The target is a bacterial STAS/SEC14 domain-containing protein.

Target sequence: MIEQLSNFPENVVAIVCKGRVTKADYDAVLAPAVRDALEKHDKIRIYYEIAPDFSGFDPGAMWEDFRVGMEHLTRWERVALVTDAEWIKHTMQFFSFMMPGEMKAFSTAQADQARDWIIAQ

Starting minibinder sequence: QEEEEEEEEAEELLIWLIIAIALYKAFKKLRRVLERLLRRADEESRKDIEEAIQPVDYLIAAAEAGIEEEAEELEELLQ

Backbone model:
């Protein structure tokens, strides 16, 4: 599932992936949040946390994440990835090379640092 | 008007379908190269090559899902 977090600025979309993440989760939570933020802001920031109980992405969810990322490639100002999974960090770093904005990976122990960085000017 | 919007939507779906197919083919080719390297790898190189295969397998599965989803949406639009 995907849970949207509160208490972030309006230009930040903040989510936590828990358990198994499906295409339906993506379509119901992340896609609308991104769409709404981009209607109000030219560039937005993403706080993307992988919870300890995370068990995987469906391939459809992975495709949607890629499609949305590419559709708005110039609109991502900052992306904070919060995870302890090295394979997720490596996969995301592979794609960060194509993005003009800034992406940083943080451990789950560094979640407060990730929040401070994604909020900062 | 409505016909123009349908054509634009169909063109977008076709572009994403082409991208998904291209990515699928590219990652499948990369996977075959990595498999050849793995079969010839010594003990020290084996782990590095296996670690490179893992993200490629995720990308292949994602591209395959993309082909299925974009093709299905395009078919529904054009019926």
């Amino acid at each position: 599932m995907i849970e949207q977090l509160s208490n972030f600025p309006e230009n930040v979309v903040a989510i936590v992936c828990k358990g198994r993440v499906t295409k339906a989760d993506y379509d119901a939570v992340l896609a609308p949040a991104v769409r709404d933020a981009l209607e109000k802001h030219d560039k937005i920031r993403i706080y993307y946390e992988i919870a300890p109980d995370f068990s995987g992405f469906d391939p459809g969810a992975m495709w949607e994440d890629f499609r949305v990322g590419m559709e708005h490639l110039t609109r991502w100002e900052r992306v904070a990835l919060v995870t302890d999974a090295e394979w997720i960090k490596h996969t995301m770093q592979f794609f960060s090379f194509m993005m003009p904005g800034e992406m940083k990976a943080f451990s789950t122990a560094q979640a407060d640092q990730a929040r401070d960085w994604i909020i900062a000017q | 008007q409505e016909e123009e919007e349908e054509e634009e939507e169909a063109e977008e779906l076709l572009i994403w379908l082409i991208i998904a197919i291209a990515l699928y083919k590219a990652f499948k080719k990369l996977r075959r190269v990595l498999e050849r390297l793995l079969r010839r790898a010594d003990e020290e190189s084996r782990k590095d090559i296996e670690e490179a295969i893992q993200p490629v397998d995720y990308l292949i599965a994602a591209a395959e899902a993309g082909i299925e989803e974009e093709a299905e949406e395009l078919e529904e639009l054009l019926q």

All structures and outcomes here are computed rather than measured, so real binding may differ.

Problem: Could you tell me whether changing the binder's Trp16 to Leu and Tyr58 to Arg improves its affinity?

Solution: No, predicted affinity drops sharply. In the starting design, Trp16 on helix 1 lies against target Trp63, Arg67, Met70 and Glu71, while Tyr58 on helix 2 meets target Met62 and Trp87. With both rings gone, the binder cannot be placed reliably. Either change could be responsible, and the starting design remains the running best.

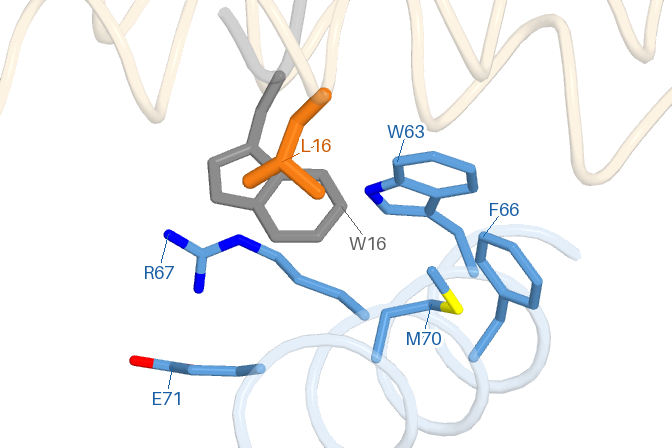
Binder Trp16 to Leu, with the old side chain gray, the new one orange, and target Trp63, Phe66, Arg67, Met70 and Glu71 blue. Only one of the repeated predictions is pictured each time, with dashes for its possible hydrogen bonds; a bond that most other predictions lack is treated as absent in the text.

Problem: What does changing binder Ala62 to Tyr do to binding?

Solution: It greatly weakens predicted binding. Ala62 on helix 2 sits against the target's Met62, and the variant has no dependable bound arrangement. A space that suits a methyl group probably cannot take an aromatic ring.

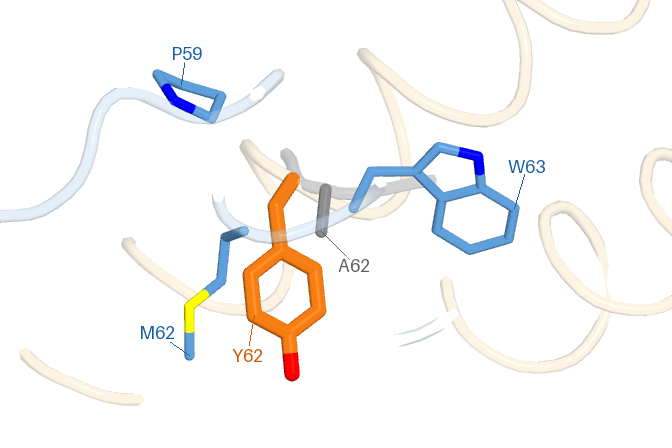
Binder Ala62 to Tyr, beside target Pro59, Met62 and Trp63.

Problem: Relative to the running best, does changing binder Glu70 to Tyr give a tighter or a looser binder?

Solution: Looser, by prediction. Glu70 on helix 2 touches and hydrogen-bonds to target Trp63 and forms a salt bridge with target Arg67. Tyrosine keeps both interactions with the tryptophan but, being neutral, loses the salt bridge, a likely cause of the decline. Binder Trp16 also loses contact with target Trp63, and binder Glu12 comes near the like charge of target Glu71.

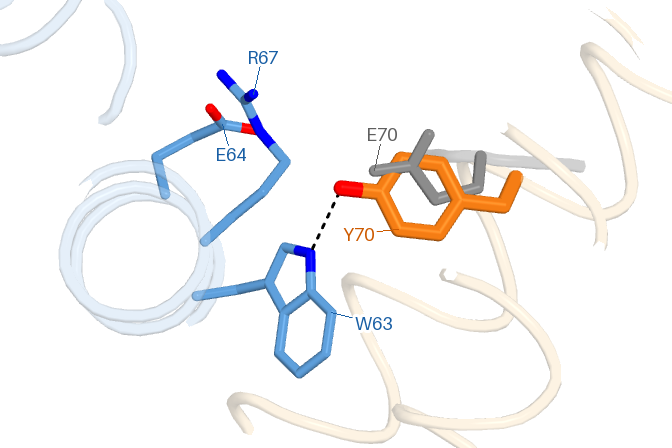
Binder Glu70 to Tyr, beside target Trp63, Glu64 and Arg67.

Problem: Does binding get worse or better with binder Tyr58 to Val and Leu59 to Tyr?

Solution: Much worse, the prediction says. Originally, Tyr58 rests on target Met62 and Trp87, and its helix 2 neighbor Leu59 on target Phe95. The variant's placement is too uncertain to show new contacts. Valine may be too short to replace the ring, though the two changes cannot be separated here.

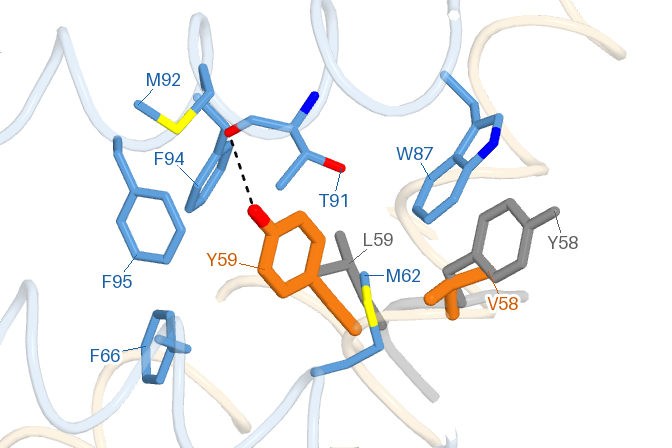
Binder Tyr58 to Val and Leu59 to Tyr, among target residues including Met62, Trp87, Thr91 and Phe95.

Problem: Can binder Trp16 to Phe, together with Tyr58 to Arg, be regarded as beneficial for engaging the target?

Solution: No, the pair is expected to be highly detrimental, and no trustworthy complex emerges. Phenylalanine keeps a ring at the position facing target Trp63 and Met70, but that is not enough when paired with arginine, whose charge seems ill suited to target Met62 and Trp87.

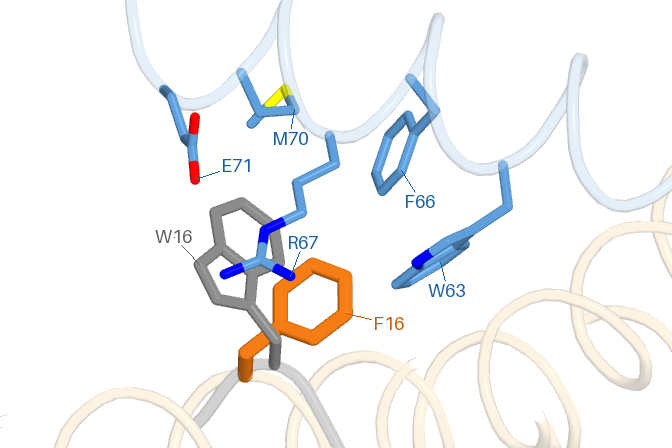
Binder Trp16 to Phe, overlaid on the earlier design's pose, with target Trp63, Phe66, Arg67, Met70 and Glu71.

Problem: Should the variant with binder Ala20 to Leu be considered a downgrade from the running best?

Solution: Yes, a large predicted downgrade. Ala20 on helix 1 lies against target Trp63, and with leucine the binder finds no convincing position. Alanine probably lets the helix approach the indole ring closely, leaving little room for more.

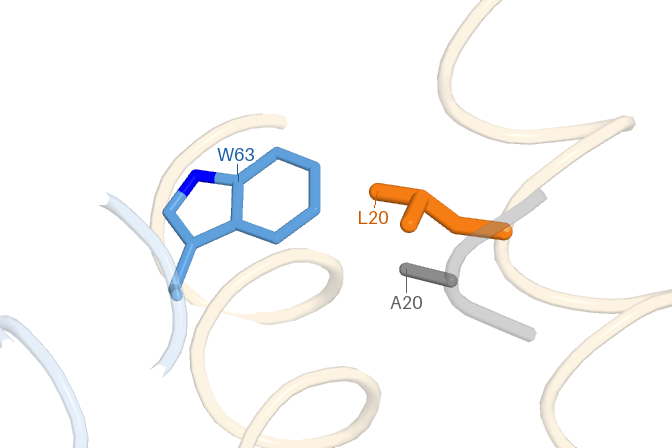
Binder Ala20 to Leu, beside target Trp63.

Problem: Would you say that binder Ala20 to Ile improves affinity?

Solution: No, computed affinity falls steeply. The close fit against target Trp63 gives way to an uncertain complex. Isoleucine and leucine are both hydrophobic but branch differently, so their shared outcome suggests that the trouble is size.

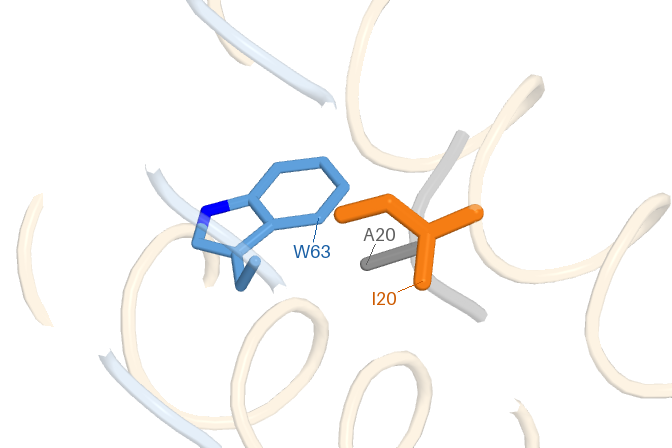
Binder Ala20 to Ile, beside target Trp63.

Problem: What happens to binding with binder Ala20 to Ile plus Ala62 to Ser?

Solution: Modelled binding weakens greatly. The alanines touch target Trp63 and Met62 respectively, while their replacements cannot be located with confidence. The isoleucine causes a large loss alone, so we learn only that the small, polar serine does not rescue it.

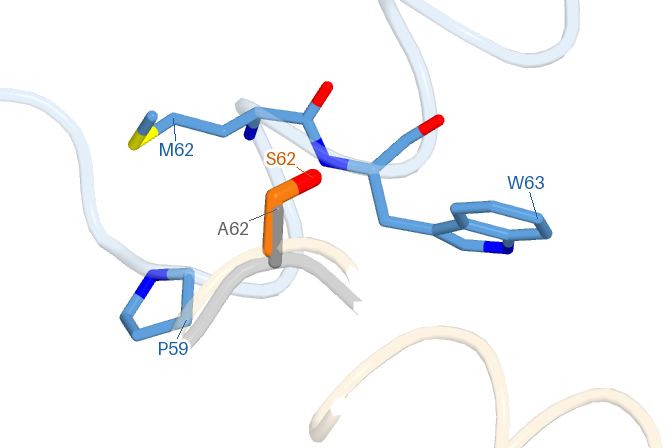
Binder Ala62 to Ser, beside target Pro59, Met62 and Trp63.

Problem: With its Tyr58 changed to Glu, is the binder tighter or looser than the running best?

Solution: Far looser in the prediction, with no clear docking arrangement. This variant isolates binder position 58. Trading a broad ring for a carboxylate probably removes packing against target Met62 and Trp87 and puts a charge in nonpolar surroundings.

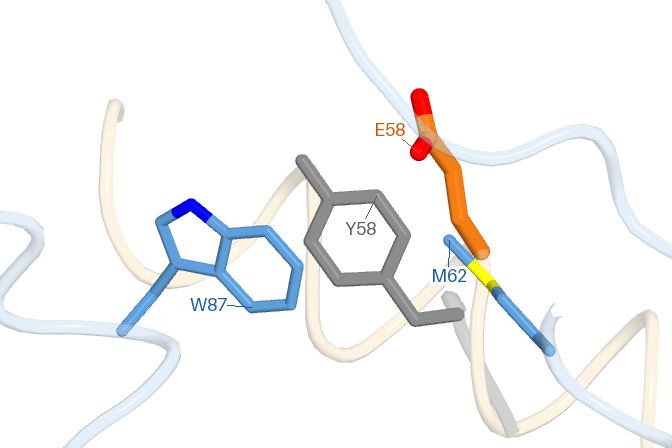
Binder Tyr58 to Glu, beside target Met62 and Trp87.

Problem: Can you tell me whether binding gets worse or better with binder Trp16 to Tyr and Tyr58 to Arg?

Solution: Much worse, as computed. Neither the contacts around target Trp63 nor those at target Trp87 can be reliably recovered. Every variant carrying this arginine fares badly, which casts suspicion on it, but each also lacks the binder's tryptophan, so the blame stays unassigned.

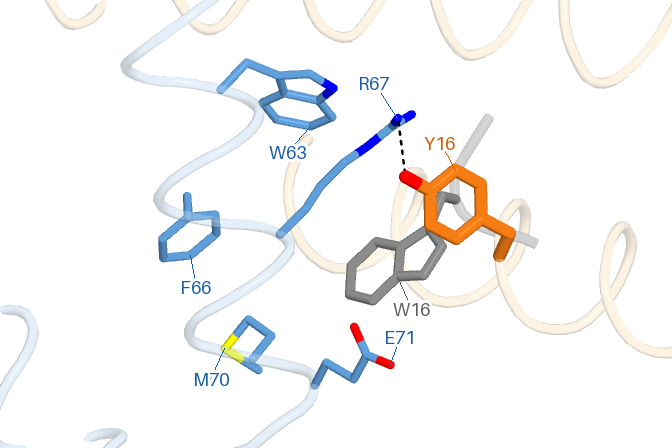
Binder Trp16 to Tyr, with target Trp63, Phe66, Arg67, Met70 and Glu71.

Problem: Is binder Ala20 to Leu, combined with Leu59 to Ile, beneficial for engaging the target?

Solution: No, it is predicted to be very detrimental. The old side chains meet target Trp63 and Phe95 respectively, whereas the variant has no credible bound position. Ala20 to Leu is damaging enough alone to hide whatever the isoleucine does.

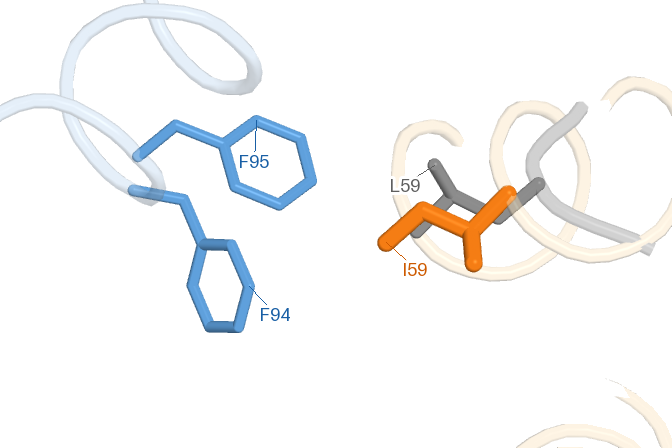
Binder Leu59 to Ile, beside target Phe94 and Phe95.

Problem: Should we count binder Tyr58 to Asp with Leu59 to Phe as a downgrade?

Solution: Yes, a severe one by prediction. Packing against target Met62, Trp87 and Phe95 gives way to a poorly defined complex. Aspartate plausibly shares glutamate's difficulty at binder position 58, although the phenylalanine's part is unknown. The starting design is still the running best.

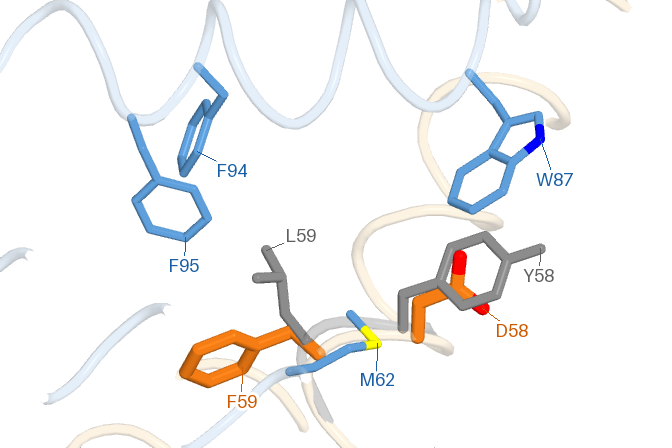
Binder Tyr58 to Asp and Leu59 to Phe, overlaid on the earlier design's pose, with target Met62, Trp87, Phe94 and Phe95.

Problem: Could you tell me whether binder Ile19 to Tyr and Glu69 to Ala improve affinity?

Solution: No, expected affinity drops. Ile19 on helix 1 only grazes target Phe66, while Glu69 on helix 2 touches target Lys23 and sits near the like charge of target Glu64. Neither replacement keeps a consistent contact. Losing the packing may outweigh any relief from repulsion, but the tyrosine could also contribute. Neither change is kept.

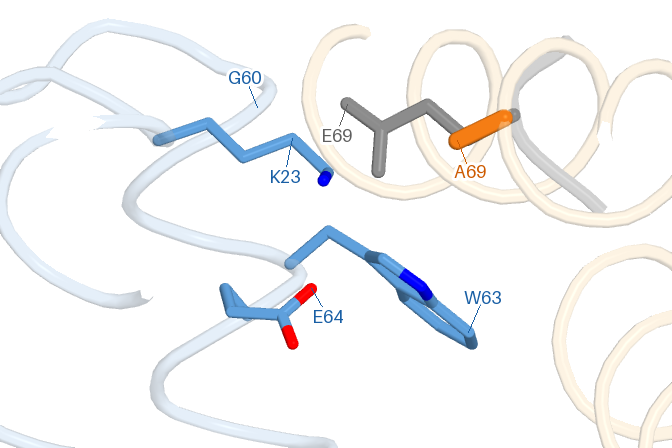
Binder Glu69 to Ala, with target Lys23, Gly60, Trp63 and Glu64.

Problem: What does binder Leu59 to His do to binding?

Solution: It strengthens predicted binding. Leucine leans on target Phe95, whereas histidine meets target Thr91. Its polar ring may suit the neighborhood of a threonine, though no hydrogen bond appears and the switch of partners does not fully explain the gain. This variant becomes the running best, and His59 is carried forward.

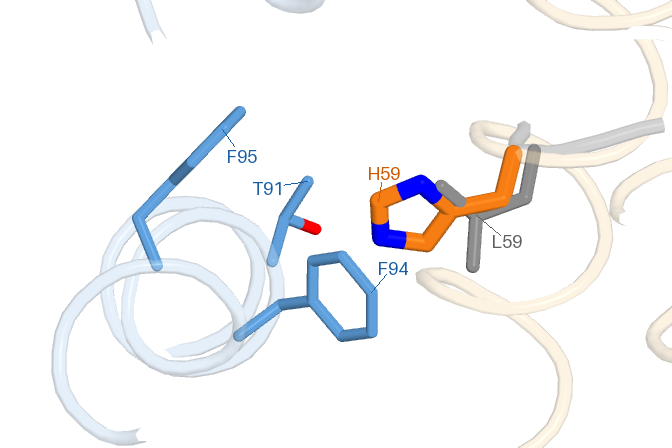
Binder Leu59 to His, with target Thr91, Phe94 and Phe95.

Problem: Relative to this running best, do binder Glu69 to Val and Ala71 to Lys make binding tighter or looser?

Solution: Tighter, as modelled. Val69 keeps the contact with target Lys23, adds one with target Trp63, and removes a negative charge near target Glu64. Binder Glu73 also gains a salt bridge with target Lys23. Valine may therefore ease repulsion while supplying packing that alanine cannot. Binder position 71, also on helix 2, has no stable target contact before or after, but the lysine could help indirectly, so the credit belongs to the pair. Both changes join the running best.

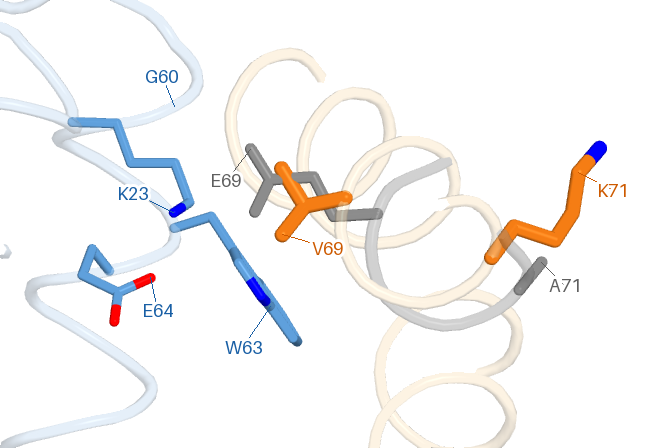
Binder Glu69 to Val and Ala71 to Lys, with target Lys23, Gly60, Trp63 and Glu64.

Problem: Does binding get worse or better when binder Trp16 to Phe is the only change to the running best?

Solution: Much worse, according to the prediction. Phenylalanine still touches target Trp63, Arg67 and Met70 but no longer reaches target Glu71. Elsewhere, binder Gln54, Tyr58 and Val69 lose contact with target Trp87, Thr91 and Trp63 respectively, while binder Ile19, Ala61 and Glu70 gain packing against target Phe66, Pro59 and Arg67. Such scattered shifts suggest that the larger indole helps seat the whole binder. Trp16 is retained.

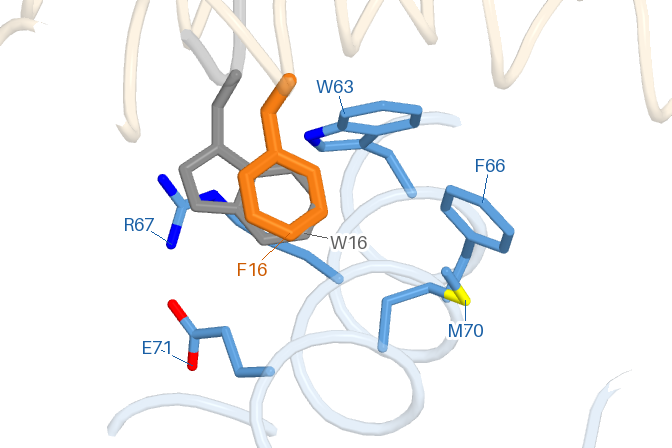
Binder Trp16 to Phe, with target Trp63, Phe66, Arg67, Met70 and Glu71.

The best design overall carries Leu59 to His, Glu69 to Val and Ala71 to Lys, and is predicted to bind far better than the start.

Final sequence: QEEEEEEEEAEELLIWLIIAIALYKAFKKLRRVLERLLRRADEESRKDIEEAIQPVDYHIAAAEAGIEVEKEELEELLQ

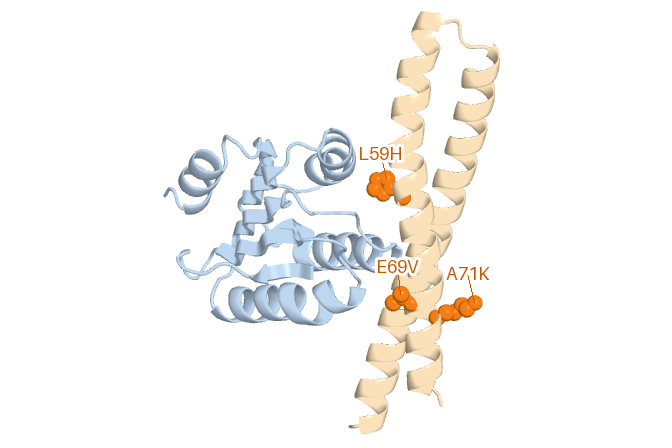
The whole final complex, with the target pale blue, the binder pale orange, and side chains that differ from the start as orange spheres.

The predictions favor a binder that covers this target's nonpolar helical surface with large rings where there is room and small side chains where the approach is close. On helix 1, that means Trp16 across target Trp63, Arg67, Met70 and Glu71, with Ala20 against target Trp63. On helix 2, it means Tyr58 against target Met62, Trp87 and Thr91, with Ala62 against target Met62. Binder Leu23, Gln54 and Ala65 add contacts with target Phe66, Trp87 and Pro59 respectively, though their preferences are untested.

Around this core, the predictions favor complementary charges: binder Glu12 and Glu70 pair with target Arg67, and binder Glu73 with target Lys23. They also favor binder Val69, accompanied by Lys71, over a glutamate near target Glu64. Histidine is preferred to leucine at binder position 59, although it has no steady target contact in the final complex. They argue against shrinking binder Trp16, putting a charge in place of Tyr58, adding bulk at Ala20 or Ala62, and giving up the salt bridge made by Glu70.